# Mutations in a minibinder against a transient receptor ion channel domain-containing protein

The target was a transient receptor ion channel domain-containing protein from Neoptera.

Target sequence: MADEKKHLDGVGLQIEGPGISFKRPVEMPNLPKSLSLEEKKYLLAVERGDAANVRRILQRAHRRHNIDMNCADSLGRGALVLAIEGENLEMVELLVVMGVETRDALLHAINSEFVEAVELLNYK

Starting binder sequence: SAREDLIEAQELLRRLMRVYEENPYVPPEDREILRESMRLLVAAMRAVRAAAEAGDEEMLRELAGGLRRIRERAAPRFRRIVRDAEERARQ

Predicted starting complex, target first:
Amino acid sequence: MADEKKHLDGVGLQIEGPGISFKRPVEMPNLPKSLSLEEKKYLLAVERGDAANVRRILQRAHRRHNIDMNCADSLGRGALVLAIEGENLEMVELLVVMGVETRDALLHAINSEFVEAVELLNYK
Amino acid sequence: SAREDLIEAQELLRRLMRVYEENPYVPPEDREILRESMRLLVAAMRAVRAAAEAGDEEMLRELAGGLRRIRERAAPRFRRIVRDAEERARQ
Repeated sequence: MADEKKHLDGVGLQIEGPGISFKRPVEMPNLPKSLSLEEKKYLLAVERGDAANVRRILQRAHRRHNIDMNCADSLGRGALVLAIEGENLEMVELLVVMGVETRDALLHAINSEFVEAVELLNYK
Repeated sequence: SAREDLIEAQELLRRLMRVYEENPYVPPEDREILRESMRLLVAAMRAVRAAAEAGDEEMLRELAGGLRRIRERAAPRFRRIVRDAEERARQ
């Protein structure tokens, strides 16, 4: 039973069901927290540049507390990092307005030399 | 130290600004590179100063490192631009 709840964590989509056999559970690595289906949809929408869907998803999340807007994919990339890697300034601005944490994004934008993102993140 | 990184970035910024404003032998594409380098240096210096003002030592250390890397990558581009402009001036 995945400890999905709640609040904004979204871990309920973990596939650890009883019908799934253990392959080699004895030496489980330190795994990152699994993304919920809604968190996967969110990060995919960010990656695709689908601003309308991202806005809708995050507005619902503010009301229901059903996803962690600061979640990260399997490579450790959160929404702002994905937007910066895609050079999508509109998406960067949307995510900041919606309240995504910006601490790591500023450093990532500097390291990527994405000057418009650095400027935007400084003014916020 | 972050202070040393800010000082060195400021020195490079002044040199970039002088060439950008005063050297007629820099072609448009290289002028754009100078402009972007200056914008990035200014933005990164602002981020470093803001972290220092907030007393955030960990963020200050990380941002100062980022500023240093920006400067280290910008310096050879600047030197190439100046060298090419000097060559053009001799033709």

Nothing was measured in the lab: every structure was predicted, and each effect was judged from the computed interface.

## L63V and R73G

When L63V and R73G were modeled together, the complex was severely destabilized, and the starting design was kept. Both positions lay on the binder's third helix, where L63 had rested against the target's L106 and L107, and R73 had formed a salt bridge with the target's E113. The mutant could not be placed reliably on the target. Valine has a shorter reach than leucine, and glycine both removes the charge and tends to loosen a helix, so either mutation could have done the damage.

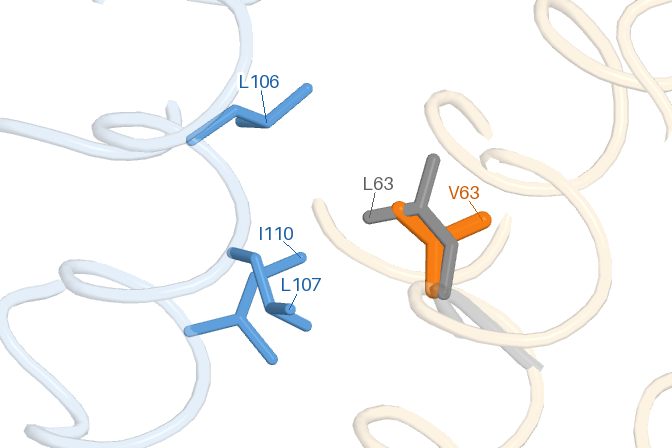
L63V overlaid on the earlier pose, with the old side chain in gray, the new one in orange and the target's L106, L107 and I110 in blue. Throughout, dashed lines are the polar contacts of just the one model drawn; the text counts only contacts that most of the models share.

## I70A

I70A yielded a binder predicted to grip the target more firmly than the starting design, and it became the best design so far. On the third helix, I70 had only grazed the target's I110 and E113, and alanine kept a light contact with I110. Nearby, the binder's A44 now packed against I110 and its R73 donated a hydrogen bond to that residue's backbone, although its E62 came away from the target's L107. The smaller side chain probably let its neighbors settle around I110.

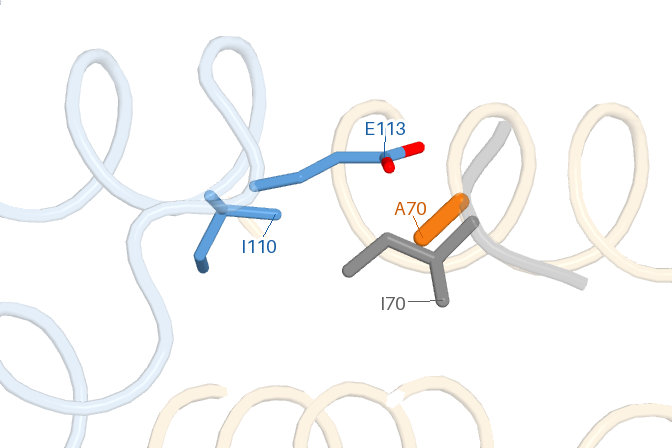
I70A beside the target's I110 and E113.

## R39V and R69E

Under R39V and R69E, the predicted affinity fell far below that of the I70A design, and neither was kept. R39, on the binder's second helix, had lain against the target's V115 and formed salt bridges with its E116 and E119. R69, on the third, had hydrogen bonded to the target's N111. No dependable binding mode emerged. Removing two positive charges and adding a negative one plausibly suited this acidic surface poorly, though the two effects could not be separated.

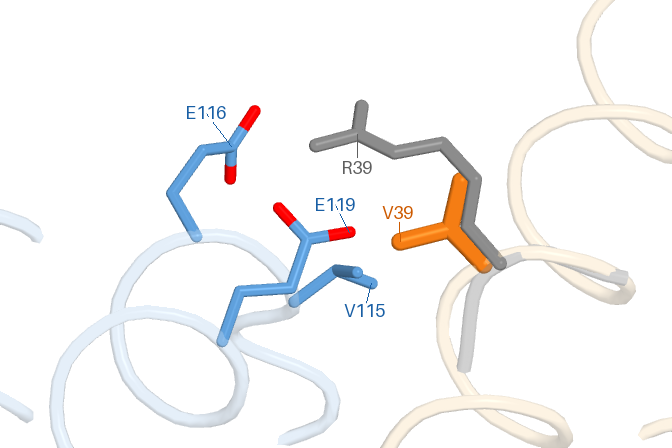
R39V superimposed on the earlier pose, with the target's V115, E116 and E119.

## M59E and L63K

With M59E and L63K, computed binding came out much weaker than for the best design so far, and the pair was dropped. On the third helix, M59 had leaned on the target's R103, and L63 had covered the target's L106 and L107. The mutant's position on the target was uncertain. Burying a lysine against two leucines would be costly, and glutamate might not replace methionine's packing even beside an arginine, but neither mutation was tested alone.

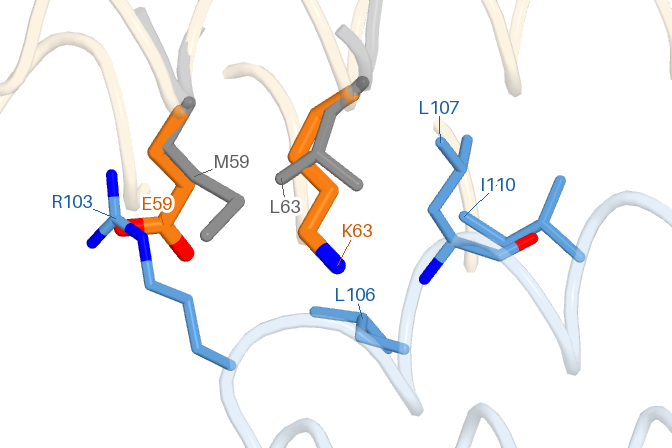
M59E and L63K laid onto the earlier pose, with the target's R103, L106, L107 and I110.

## R46N

Carrying R46N, the modeled complex appeared about as stable as that of the best design so far, which stayed unchanged. R46 on the second helix had packed against the target's N122, whereas the shorter asparagine only brushed it. Neither that packing nor the positive charge seemed to contribute much.

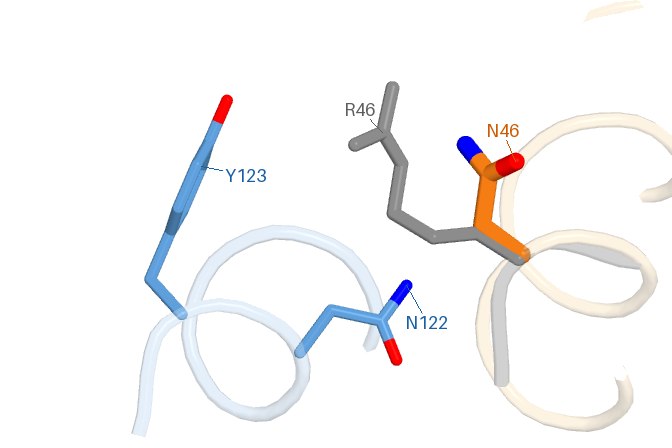
R46N near the target's N122 and Y123.

## A43L and M59E

When A43L and M59E were modeled, the complex was greatly destabilized, and both were set aside. At position 43 on the second helix, leucine retained alanine's contact with the target's V118 and its backbone hydrogen bond to the target's N122, and also reached the target's E119. However, the binder shifted, its R39 lost the salt bridge to the target's E116, and its R46 no longer packed against N122. Glutamate at 59 hardly met the target's R103, where methionine had packed. The leucine may have wedged the helices out of alignment, although M59E, present in two poor mutants, could equally have been responsible.

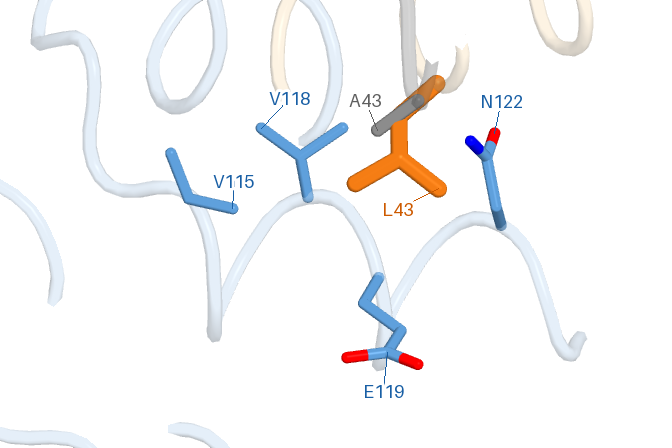
A43L among the target's V115, V118, E119 and N122.

## R39I and R77V

R39I and R77V yielded a binder expected to hold the target far less firmly than the best design so far, and they were not carried forward. The mutations removed the arginine that bridged to the target's E116 and E119, along with R77 on the third helix, which had paired with the target's E113. No convincing arrangement of the complex was found. Isoleucine, like valine earlier, might cover the target's V115 but cannot form salt bridges. Both replacements of R39 came with the loss of another arginine, so its own share remained unknown.

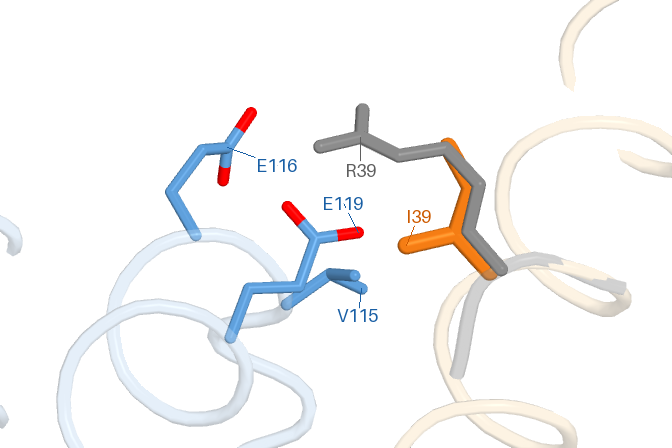
R39I overlaid on the earlier pose, with the target's V115, E116 and E119.

## R14D and A43G

Under R14D and A43G, the predicted affinity moved upward, and both joined I70A in the best design so far. Position 14, on the first helix, had no lasting contact with the target as either residue. Glycine at 43 kept the backbone hydrogen bond to the target's N122 but gave up the packing against its V118. The binder shifted, and its L63 lost contact with the target's L106.

These losses did not explain the gain. Removing the methyl group may have allowed a more comfortable seating, which would fit the poor showing of the mutant containing A43L, but an indirect effect of R14D could not be excluded.

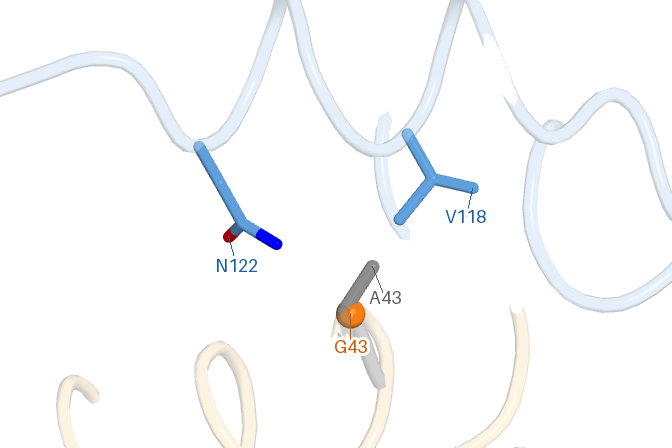
A43G with the previous binder laid onto the new pose, beside the target's V118 and N122.

## A44K

With A44K, predicted binding came out far weaker than for the best design so far, so alanine stayed. A44 on the second helix had sat against the target's I110, and the lysine mutant had no well-defined placement on the target. Here the loss could be assigned to a single mutation. Most likely a long, charged side chain could not be accommodated where a methyl group had met a hydrophobic one.

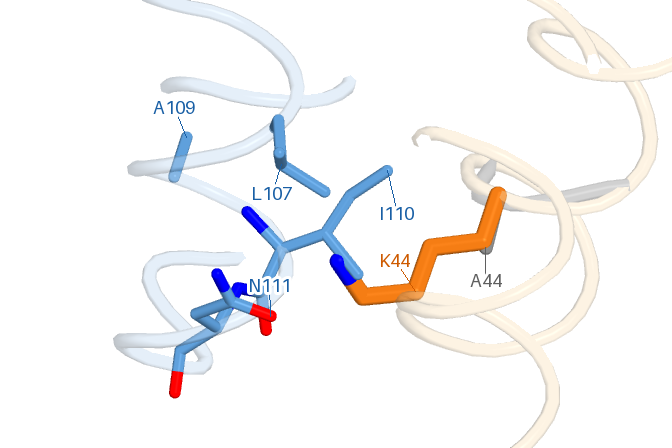
A44K superimposed on the earlier pose, with the target's L107, A109, I110 and N111.

## G66A and R73E

Carrying G66A and R73E, the computed complex appeared much less stable than that of the best design so far, and both were discarded. G66 on the third helix had skimmed the target's L107, I110 and N111. The binder's R73 had hydrogen bonded to the I110 backbone and lain along the target's E113 in a salt bridge. The mutant's contacts could not be established. Glutamate at 73 would lose that hydrogen bond and probably repel E113, while the added methyl at 66 may have caused crowding.

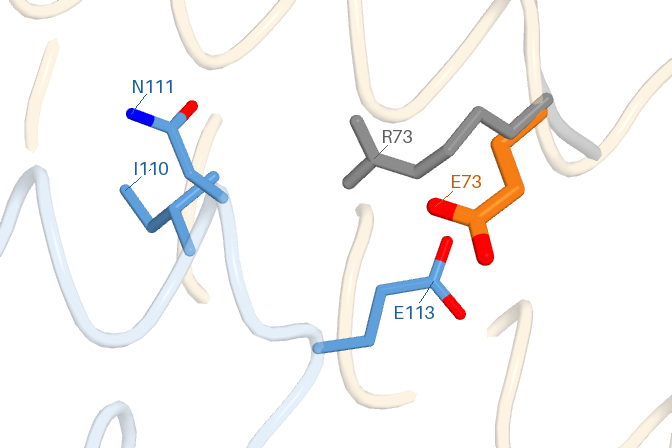
R73E laid onto the earlier pose, with the target's I110, N111 and E113.

## E8K

When E8K was modeled, the complex was essentially unaffected, and the mutation was not adopted. Neither glutamate nor lysine at this first-helix position engaged the target consistently, which probably explained why even a charge reversal was tolerated.

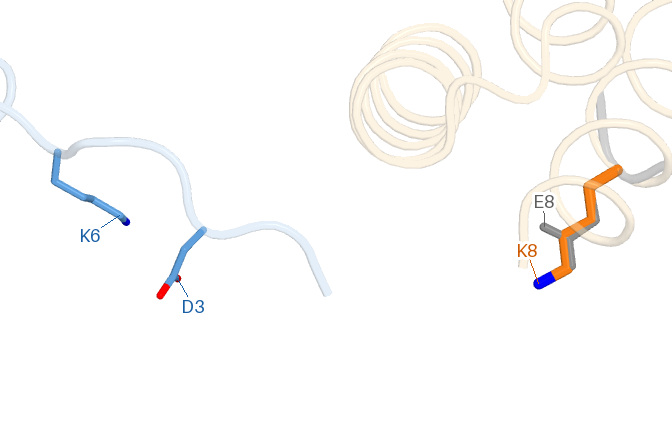
E8K with the target's D3 and K6.

## Q10H and L12M

Q10H and L12M yielded a binder predicted to grip about as firmly as the best design so far, and neither was retained. Both sat on the first helix and made no persistent contact with the target before or after mutation.

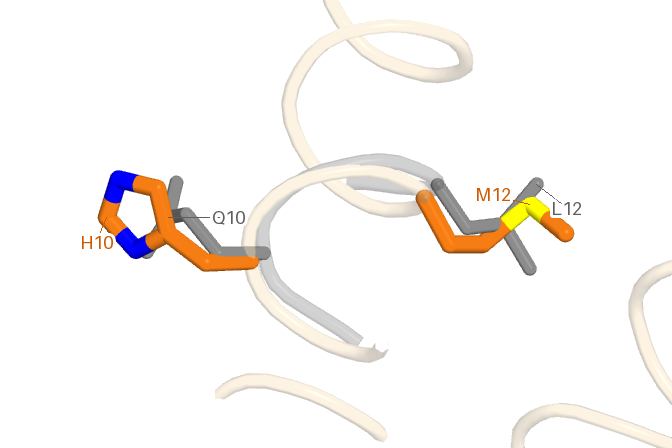
Q10H and L12M, with no target residue close enough to be drawn.

## A50L

Under A50L, the computed affinity hardly moved, and alanine was kept. A50 on the second helix had no regular partner on the target, and leucine reached just far enough to graze the target's N122. There seemed to be room for bulk at this edge of the interface, but little for it to bury.

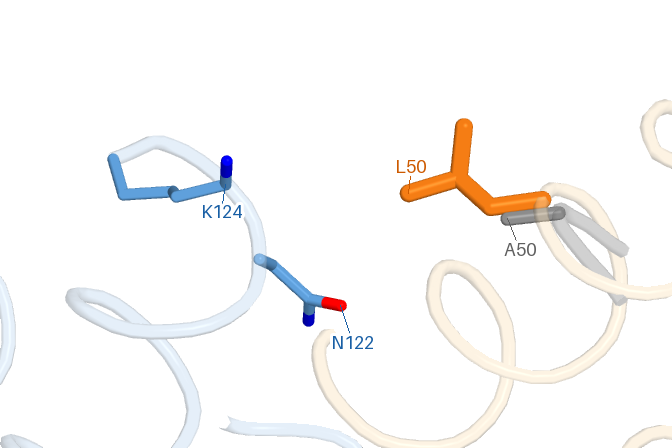
A50L near the target's N122 and K124.

## E62M

With E62M, modeled binding came out about equal to that of the best design so far, which was retained. E62 on the third helix had sat close to the target's D104, another negative charge. Methionine removed that pairing and lightly touched the target's L107. The lack of any clear benefit suggested that the repulsion had been mild, perhaps screened by solvent.

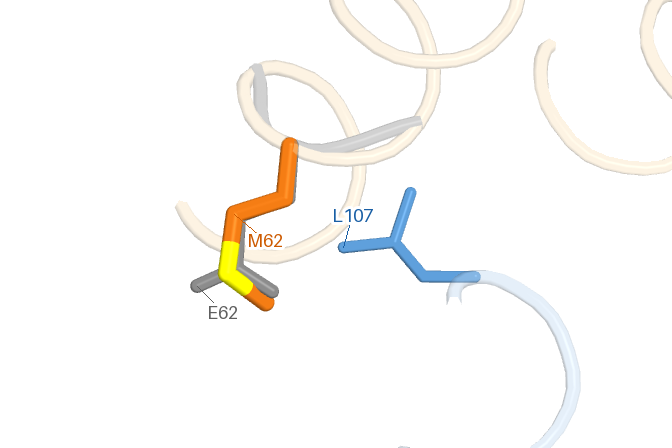
E62M beside the target's L107.

## E53I

Carrying E53I, the predicted complex appeared as stable as that of the best design so far, and the mutation was left out. Position 53, late in the second helix, formed no sustained contact with the target as glutamate or isoleucine, so the added hydrophobic surface apparently went unused.

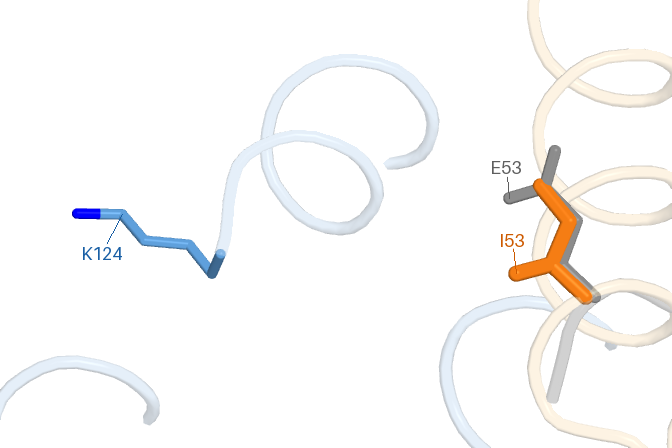
E53I with the target's K124.

## G66N and R71H

When G66N and R71H were modeled, the complex was destabilized, and neither third-helix mutation was kept. Asparagine at 66 pressed against the target's L107 and I110, which glycine had only skimmed, while position 71 had no stable target contact either way. The binder shifted, bringing its L40 onto I110 and its M59 and E62 onto L107, but its R69 lost the hydrogen bond to the target's N111.

More packing therefore did not mean better predicted binding. A polar amide against hydrophobic side chains, together with the lost hydrogen bond, may have outweighed it, though R71H could also have contributed.

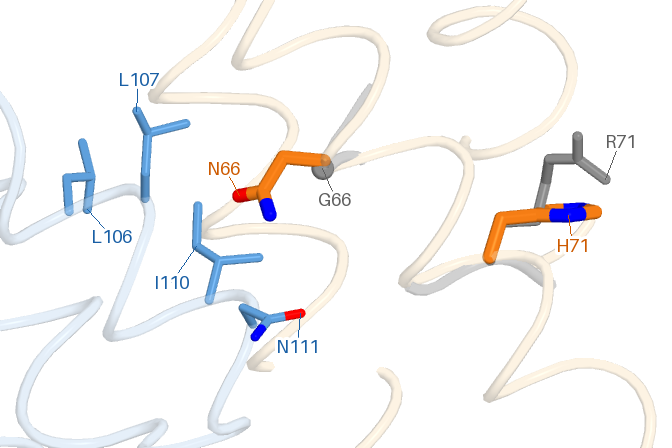
G66N and R71H with the previous binder laid onto the new pose, alongside the target's L106, L107, I110 and N111.

## E62D

E62D yielded a binder expected to hold the target about as firmly as the best design so far, so glutamate remained. The shorter aspartate no longer sat close to the target's D104 and made only a glancing contact with its L107. As with methionine, relieving the like-charge pairing seemed to matter little.

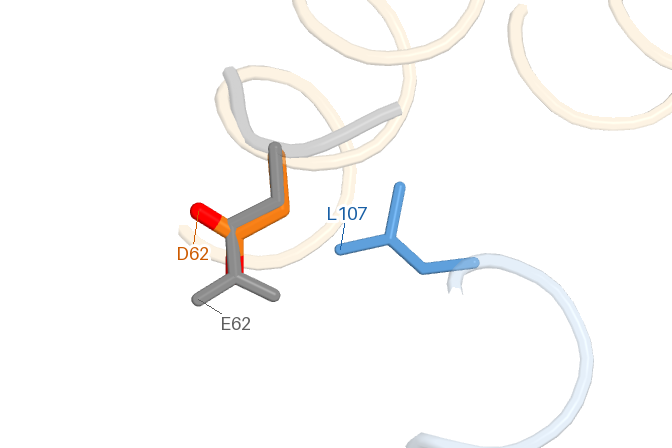
E62D beside the target's L107.

## E8Q

Under E8Q, the predicted affinity stayed about where it was, and the mutation was not taken up. Glutamine, like glutamate and lysine, found no steady partner on the target, so this first-helix position appeared indifferent to charge.

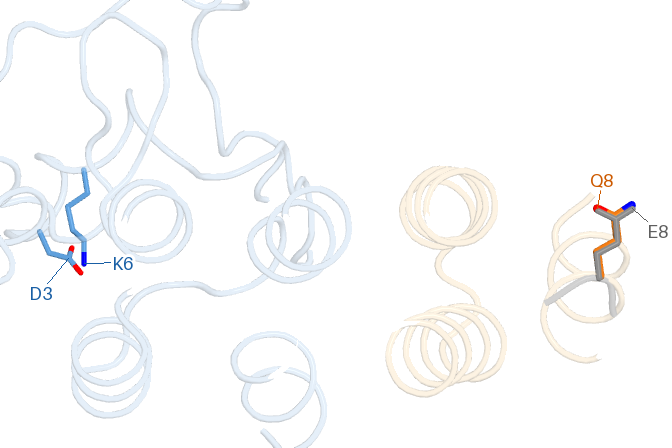
E8Q with the target's D3 and K6.

## R15E

With R15E, computed binding came out roughly level with the best design so far, and arginine was kept. Neither residue at this first-helix position held a contact with the target, consistent with a site outside the interface.

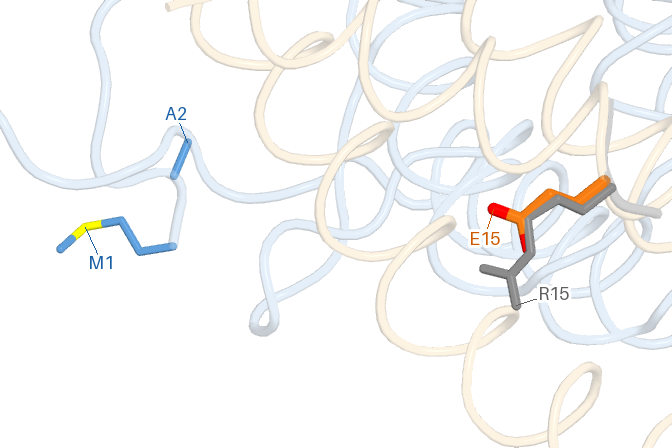
R15E with the target's M1 and A2.

## The design with R14D, A43G and I70A

The best design overall carried R14D, A43G and I70A. Its predicted binding was far better than that of the starting design, and its interface was modeled with confidence.

Final binder sequence: SAREDLIEAQELLDRLMRVYEENPYVPPEDREILRESMRLLVGAMRAVRAAAEAGDEEMLRELAGGLRRARERAAPRFRRIVRDAEERARQ

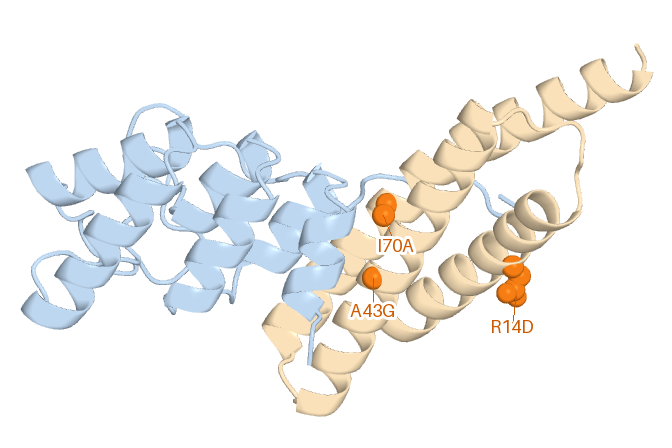
The whole final complex, with the target in pale blue, the binder in pale orange and the changes R14D, A43G and I70A as orange spheres.

Against this target, the predictions favored an interface built from the binder's second and third helices, with arginines facing the acidic residues: R39 toward the target's E116 and E119, and R73 and R77 toward its E113. The binder's R69 hydrogen bonded to the target's N111, while its D56 and M59 met the target's R103. Nonpolar side chains covered the hydrophobic patch, with the binder's L40, A44, A47 and L63 on the target's V115, I110, L106 and L107, respectively. L40, A47 and D56 were never varied, so their roles rested on contacts alone.

The predictions also favored small residues where the binder's helices approached the target: alanine at 44 and 70, each supported by a single mutation, and glycine at 43 and 66, supported only by double mutants. They argued against lysine at 44 and, with the same caution about paired mutations, against adding bulk at 43 or 66, shortening or charging L63, putting glutamate at 59, or giving up the arginines at 39, 69, 73 and 77. The substitutions tried at binder positions 8, 10, 12, 15, 46, 50, 53 and 62 left predicted binding about the same.